# A nanobody against actin-related protein 2/3 complex subunit 5

The target is actin-related protein 2/3 complex subunit 5 from Mucoromycotina: MNYNWRTIDIDQYDEDAYTEDEILASFESQMPADQAEALAQTQSTDVRNLLTRGEYGNALLRALEDPPYGRHLTQAKSIITQTVVDTLSLIRATDIESTISTLSFDQKDLLMKYLYAGLAKPELYNSGVLLTWHEKLTKIAGTGCIVRVMSDKRTVL

The starting nanobody, numbered sequentially along its chain: QVKLQQSGGGLVQPGGSLRLSCAASESFNNNMVLGWYRQAPGNQRELVATIFSGGNTLYADSVKGRFTISRDNAKNTVYLQMNNLEPGDTAVYYCNLRQWHLTGTMDEYWGQGTQVTVSS

Co-folded model of the target and the binder:
């Protein structure tokens, strides 16, 4: 005998269901926007220091820490997106695949989020860098990475 | 192919100033990243300054506040203004251009090098 005696009608609970705002709030940072901006600036400074030392892989790892998920975090997102794009532009093309291979699965998905965030605003961000990295990341991580990123409610855009 | 022609450099006393120039054979575009590197004898080539396609700049700690990278898009030229030069700045300086293509490739170009010597 299985436990197939569900009495819950999903349409009935959808009338009491969470709004899109309530669902998004469950994933969002509670940090005030000005505090998140200050932390993003500190993170950007850390990344720039690593870049000047030639530690490009460590710079990318630092840029990918603590993504600013939250609709109220527009400035922090802008600071970190620019930081990521600048970092990618300093990594030589011959080092892109080895750099991606050091990233965890979650970090690869997060990098893909930043690539799409930057591509959405080509007037602000270098599309050549972003398209180059998108091609290499897709080759290594597979198209499932794209599907996960496109369906994930937690955005850096 | 982009060709980079450097000029400037030379011998200068500590505390002096120089401006390096690097003229490109093609117009700059929004997919280009420009920079200056230097190499002293027995050392690896190191990053001095970068100007990103969005206009942000990056400087090595050893040159912050003394060096300024800039570009003149009308002249297809990138500059390095070097102030308050120190003997530790003695090196061959190379300009660098990275062309990120929308086709998913990147080309990198180097200038011929310019000697900068700072000595009393």
């Amino acid at each position: 005998m299985n436990y197939n005696w569900r009495t819950i009608d999903i349409d009935q609970y959808d009338e009491d269901a969470y709004t899109e705002d309530e669902i998004l709030a469950s994933f969002e940072s509670q940090m005030p926007a000005d505090q998140a901006e200050a932390l993003a600036q500190t993170q950007s400074t850390d990344v720039r220091n690593l870049l000047t030392r030639g530690e490009y892989g460590n710079a990318l790892l630092r840029a990918l820490e603590d993504p600013p998920y939250g609709r109220h975090l527009t400035q922090a997102k802008s600071i970190i997106t620019q930081t990521v794009v600048d970092t990618l532009s300093l990594i030589r093309a011959t080092d892109i695949e080895s750099t991606i291979s050091t990233l965890s699965f979650d970090q690869k998905d997060l990098l893909m989020k930043y690539l799409y965030a930057g591509l959405a605003k080509p007037e602000l961000y270098n599309s050549g860098v972003l398209l180059t990295w998108h091609e290499k990341l897709t080759k290594i991580a597979g198209t499932g990475c794209i599907v996960r990123v496109m369906s994930d409610k937690r955005t850096v855009l | 192919q982009v060709k980079l022609q450097q000029s400037g450099g030379g011998l200068v006393q500590p505390g002096g100033s120089l401006r390096l120039s690097c003229a490109a054979s093609e117009s700059f575009n929004n997919n280009m990243v420009l920079g200056w590197y230097r190499q002293a004898p027995g050392n690896q080539r190191e990053l001095v300054a970068t100007i990103f396609s969005g206009g942000n700049t990056l400087y090595a700690d050893s040159v912050k506040g003394r060096f300024t990278i800039s570009r003149d898009n009308a002249k297809n030229t990138v500059y390095l203004q070097m102030n308050n030069l120190e003997p530790g700045d003695t090196a061959v300086y190379y300009c660098n251009l990275r062309q990120w293509h929308l086709t998913g490739t990147m080309d990198e170009y180097w200038g011929q090098g310019t000697q900068v010597t700072v000595s009393s």

Every structure and binding effect described here is a computed prediction, and none has been measured.

## CDR2 and the target surface around Asp86

Does N56S favour binding or disfavour it? Neither, the prediction suggests. The binder's Asn56, in CDR2, hydrogen-bonds to the target's Asp86, and serine keeps that bond. Either small polar side chain seems able to serve the carboxylate. The starting design remains the current lead.

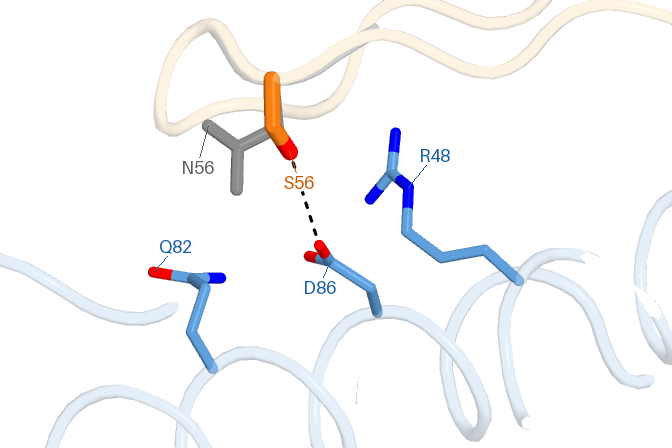
N56S near the target's Arg48, Gln82 and Asp86, with the old side chain in gray, the new one in orange and target residues in blue. Dashes in these pictures mark polar contacts in a single prediction; the text goes by what most predictions agree on, which may be fewer bonds.

Would the binder bind better or worse after F52V and N56P? Far worse, by prediction. The binder's Phe52 rests against the target's Asp86 and Leu90, but the variant has no reliable placement, so its contacts are unknown. Valine offers less surface and proline cannot donate a hydrogen bond, so either change could be responsible.

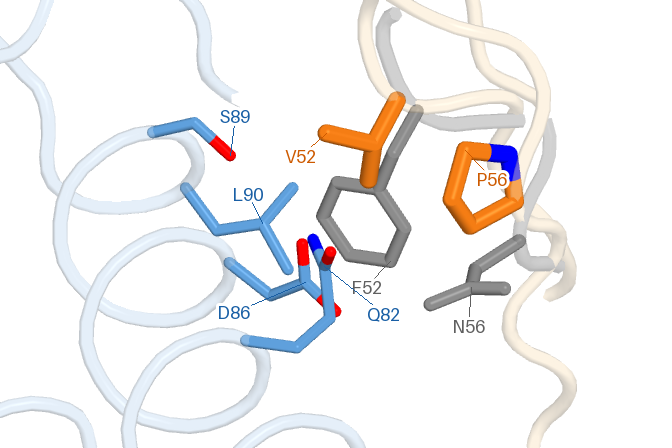
F52V and N56P beside the target's Gln82, Asp86, Ser89 and Leu90.

What are F52V and R98K likely to do to binding? Likely diminish it greatly. Valine still meets the target's Asp86 and Leu90. In CDR3, lysine keeps Arg98's packing against Leu90 but loses its hydrogen bonds to the target backbone at Ser89 and Leu90. New bonds from the binder's Ser53 to the target's Gln82 and Asp86 apparently fail to compensate. Both F52V variants fare badly, though neither tests that change alone.

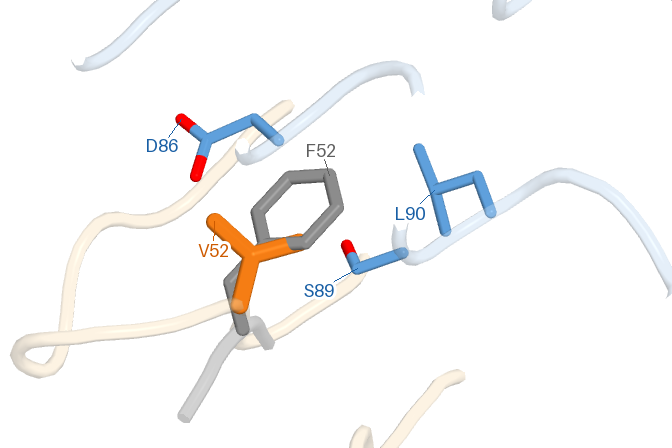
F52V with the target's Asp86, Ser89 and Leu90.

Would the T50R variant hurt the binder's grip on the target? Yes, it is predicted to weaken binding. The binder's Thr50, in CDR2, only grazes the target's Leu90, whereas arginine lies against it. The binder's CDR1 gains contacts too, while its Met106 loses the target's Ala93. The contacts don't readily explain the decline, although burying a charge beside leucine may be costly.

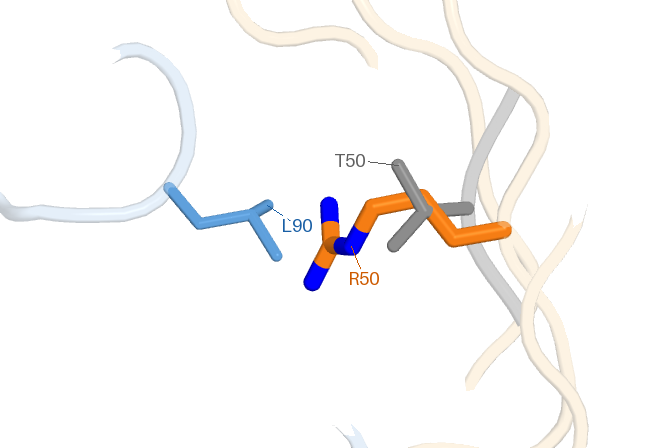
T50R next to the target's Leu90.

## CDR2 position 58, the CDR3 tip and their target helices

Do S53L and L58I favour binding or disfavour it? The pair is predicted to disfavour it. In CDR2, Ser53 trades a hydrogen bond to the target's Asn126 for leucine packing on Tyr125. The binder's Leu58 covers the target's Arg48, Leu51 and Thr52, while isoleucine here reaches only Arg48. Either loss could matter.

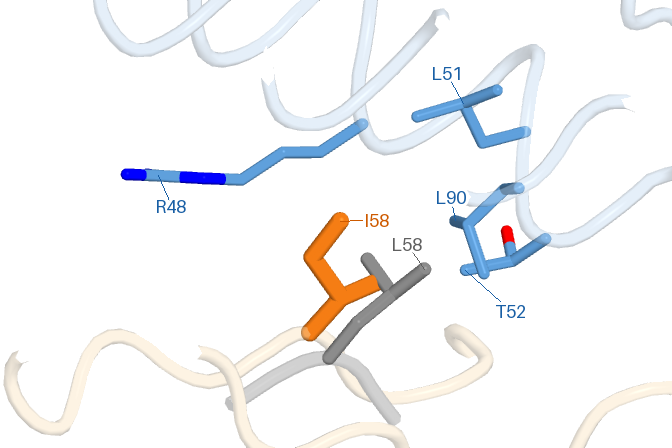
L58I facing the target's Arg48, Leu51, Thr52 and Leu90.

Would the binder bind better or worse after L58H and L102G? Much worse, according to the model. The more polar histidine keeps only the target's Arg48. In CDR3, glycine gives up Leu102's packing on the target's Ser127 and Leu131. The loop gains backbone hydrogen bonds to the target's Thr132 and Glu135, but the binder's Asn31 loses its bond to Gly128. Stripping hydrophobic contact from two places plausibly outweighs the gains.

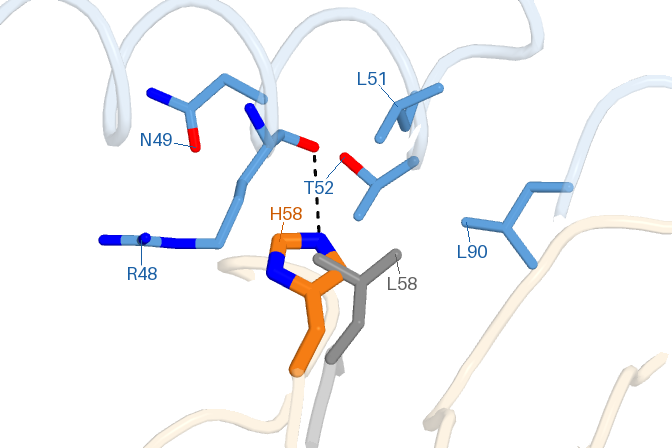
L58H among the target's Arg48, Asn49, Leu51, Thr52 and Leu90.

What's T103D likely to do to binding? Likely nothing. The binder's Thr103, in CDR3, merely brushes the target's Glu135, and aspartate makes no lasting contact. The new charge probably sits in solvent, and the starting design stays in front.

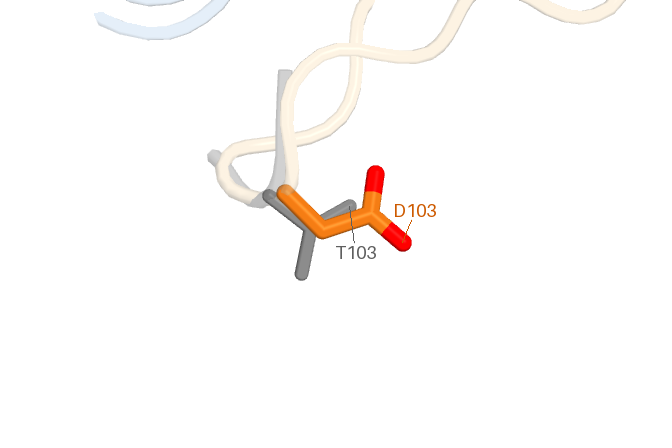
T103D, with no target residue near enough to draw.

Would the variant with L58I and G104A hurt the binder's grip? No, it is predicted to improve it. Isoleucine holds the target's Arg48 and Thr52, though not Leu51. In CDR3, Gly104 hardly meets the target, but alanine's methyl group settles against Glu135. The binder's Asn31 also gains a bond to the target's Ser127 backbone. Alanine may fill a gap or steady the loop, but the credit can't be divided. Both changes carry forward into the current lead.

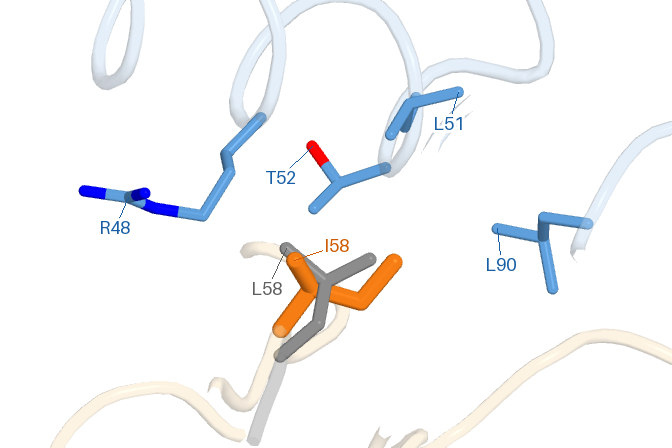
L58I alongside the target's Arg48, Leu51, Thr52 and Leu90.

## CDR2 and CDR3 around the target's Ser89 and Leu90

Does F52W favour binding or disfavour it? It disfavours it in the model. Tryptophan keeps the binder's packing on the target's Asp86 and Leu90 and adds a hydrogen bond to Ser89, so the contacts alone don't account for the result. The larger ring may simply fit less comfortably than phenylalanine.

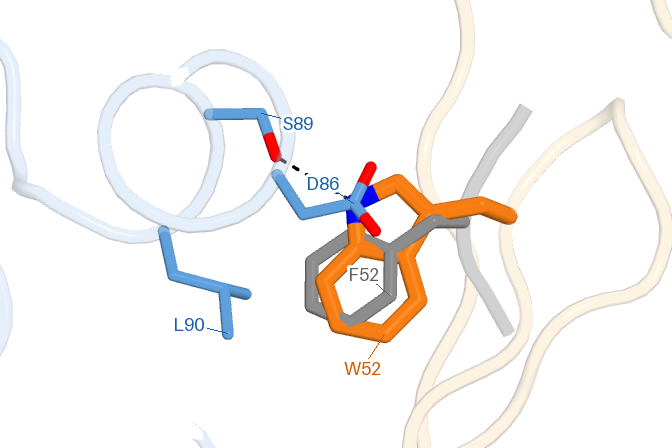
F52W against the target's Asp86, Ser89 and Leu90.

Would the binder bind better or worse after R98P and T105G? Far worse, the prediction says. In the current lead, Arg98 bonds to the target's Leu90 backbone, whereas proline just skims Ser89. Further along CDR3, glycine turns Thr105's faint contact with the target's Thr132 into a backbone hydrogen bond. Bonds to the target's Arg92 appear, but the binder's Asn31 loses Ser127 and Gly128, and its Asn56 loses Asp86. Such scattered effects suggest that a rigid proline, a flexible glycine or both reshape the loop and shift the binder.

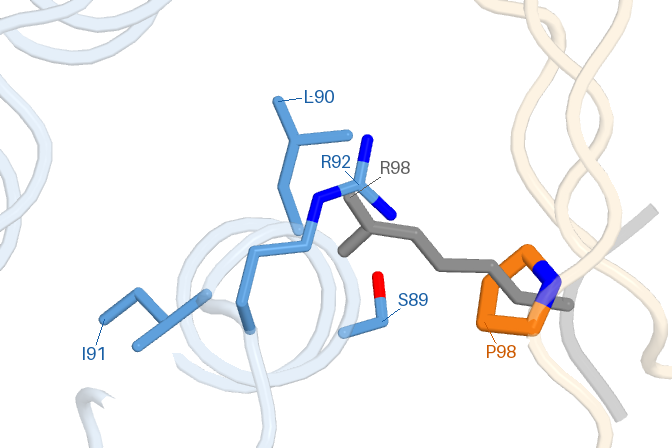
R98P near the target's Ser89, Leu90, Ile91 and Arg92.

## The rim of CDR2 and the length of CDR3

What's Y59H likely to do to binding? Likely very little. Either ring at this CDR2 position only grazes the target's Thr52. The binder's Ile58 picks up the target's Leu51, without a clear predicted benefit, and the current lead stands.

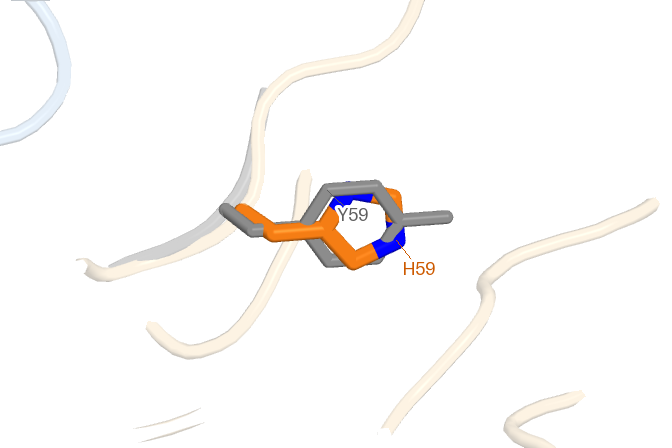
Y59H, with no target residue within drawing range.

Would the variant with T57D and A104V hurt the binder's grip? No, binding is expected to hold steady. Aspartate, like Thr57 in CDR2, scarcely reaches the target's Arg48 and forms no salt bridge. Valine extends Ala104's contact from the target's Glu135 to Leu131 and Thr132. There seems to be room for it, but the pair brings no advantage and is not kept.

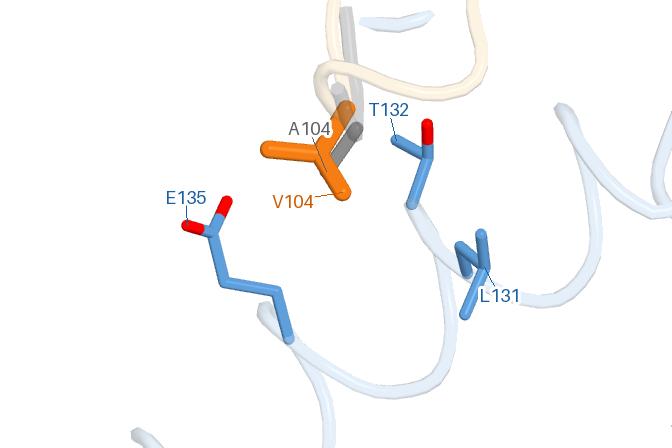
A104V beside the target's Leu131, Thr132 and Glu135.

Does R98L favour binding or disfavour it? It is predicted to favour it. The binder gives up a hydrogen bond to the target's Leu90 backbone, and leucine packs against Leu90 and Arg92 instead. The binder's Val33 now meets the target's Ser89, its Trp100 reaches Ile91, and its framework Tyr37 bonds to Arg92, although Asn31 loses its Ser127 bond. Leucine probably supplies hydrophobic bulk while removing a positive charge beside the target's arginine. R98L joins the current lead.

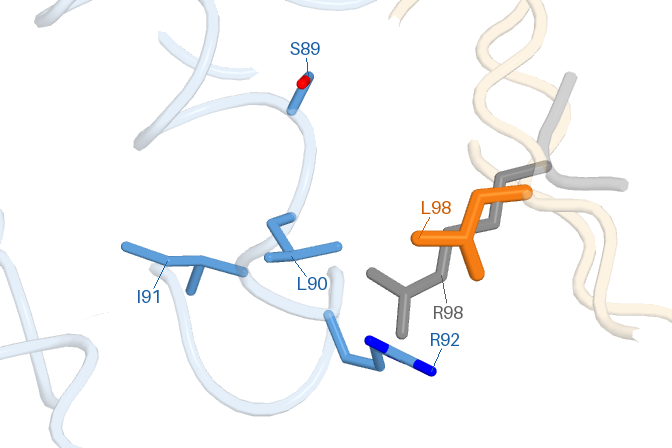
R98L with the target's Ser89, Leu90, Ile91 and Arg92.

Would the binder bind better or worse after L102W? Neither, it should be similar in the model. The binder's Leu102 lies against the target's Ser127 and Leu131, while tryptophan only brushes Gly128 and Leu131. The binder's Ala104 gains the target's Thr132, perhaps offsetting that loss. Leucine stays.

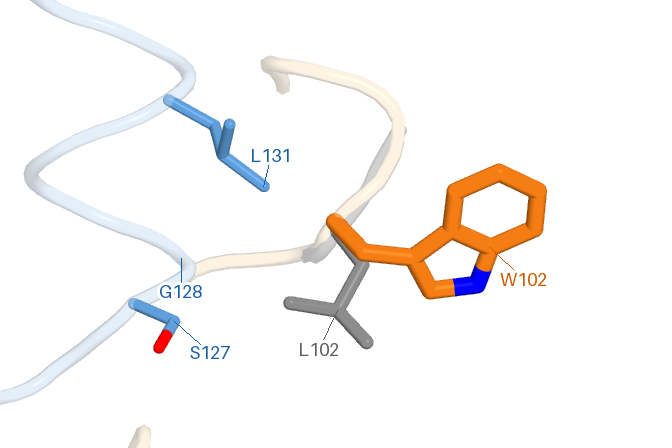
L102W by the target's Ser127, Gly128 and Leu131.

What are N56S and L98P likely to do to binding? Likely diminish it. This time serine fails to keep the bond to the target's Asp86, and proline loses leucine's packing on Leu90 and Arg92. The binder's Asn96 gains a bond to Arg92, but its Asn31 and Val33 lose contacts. Since N56S alone was neutral in the starting design, proline is the likelier cause.

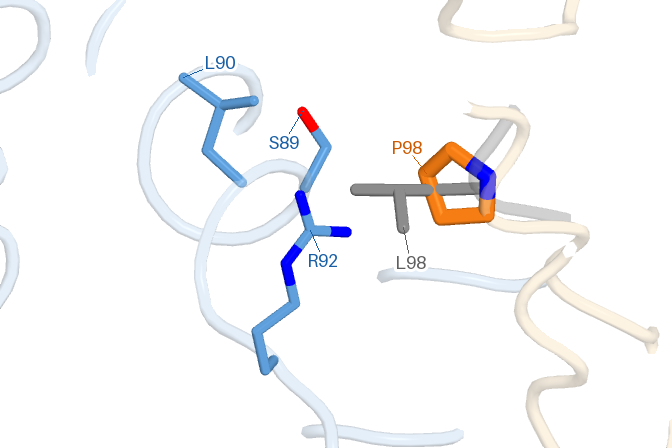
L98P near the target's Ser89, Leu90 and Arg92.

## CDR2 facing the target's Arg48, Asp86 and Asn126

Would the T57E variant hurt the binder's grip? No, predicted binding holds steady. Glutamate is longer than the aspartate tried earlier, yet like threonine it makes only glancing contact with the target's Arg48. An opposite charge nearby does not guarantee a salt bridge, and the change is not kept.

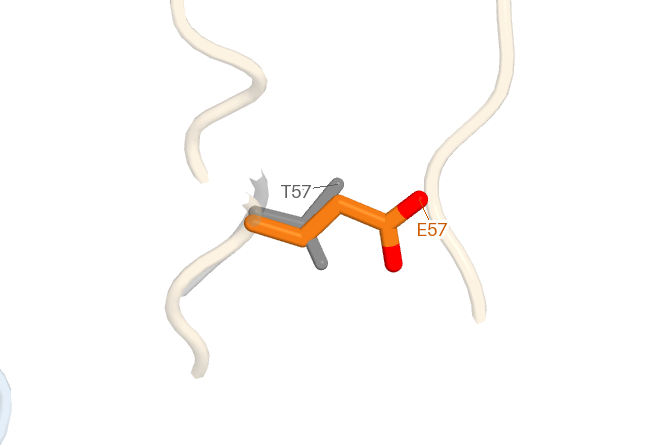
T57E, with no target residue close enough to show.

Do F52Y and S53T favour binding or disfavour it? They strongly disfavour it, by prediction. In the current lead, Phe52 sits on the target's Asp86 and Leu90, and Ser53 lightly touches Asn126. The variant cannot be placed with confidence, so its contacts offer no explanation. Tyrosine's hydroxyl or threonine's methyl might crowd the site.

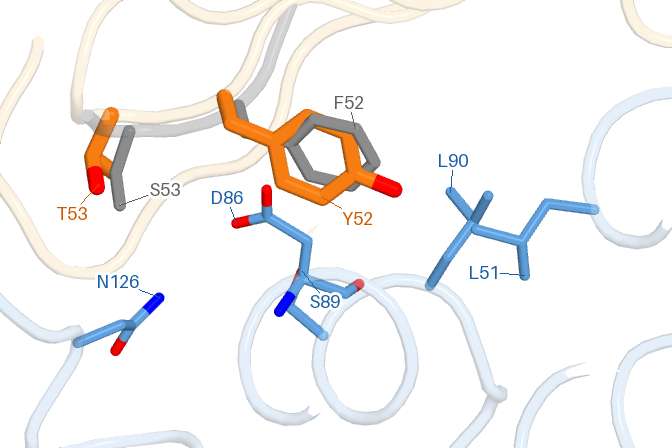
F52Y and S53T laid onto the earlier design's pose, with the target's Leu51, Asp86, Ser89, Leu90 and Asn126.

## The whole interface

The best design overall carries L58I, R98L and G104A. It is predicted to bind better than the starting nanobody, with a confidently modelled interface.

Its sequence is: QVKLQQSGGGLVQPGGSLRLSCAASESFNNNMVLGWYRQAPGNQRELVATIFSGGNTIYADSVKGRFTISRDNAKNTVYLQMNNLEPGDTAVYYCNLLQWHLTATMDEYWGQGTQVTVSS

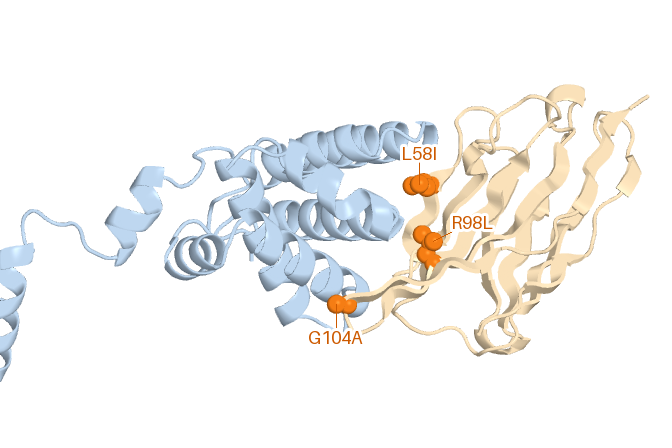
The final complex, with the target in pale blue, the binder in pale orange and the side chains that differ from the start as orange spheres.

The predictions favour a hydrophobic centre over the target's Leu90, supplied by the binder's Phe52 and Leu98. Every variant that replaces Phe52 fares worse, though only tryptophan is tested alone. At position 98, leucine is preferred to arginine. The binder's Trp100, never varied, spans the target from Ser89 and Ile96 to Val129 and Thr132.

Around that centre, the predictions favour aliphatic side chains: Ile58 against the target's Arg48, Leu51 and Thr52, a bulky residue such as Leu102 on Leu131, and a small one such as Ala104 by Glu135. Polar partners complete the modelled site. The binder's Asn56 bonds to the target's Asp86, its Asn31 to the Gly128 backbone and its Lys64 to Asn49. The target's Arg92 takes a hydrogen bond from Tyr37, a salt bridge from Glu108 and packing from Met106.

Binder positions 57, 59 and 103 appear tolerant but offer no gain from the changes tried. The predictions argue against arginine at 50, replacing Phe52, proline at 98, and stripping hydrophobic contact from 58 and 102 together. On this target they tend to reward well-fitted packing more than an extra hydrogen bond.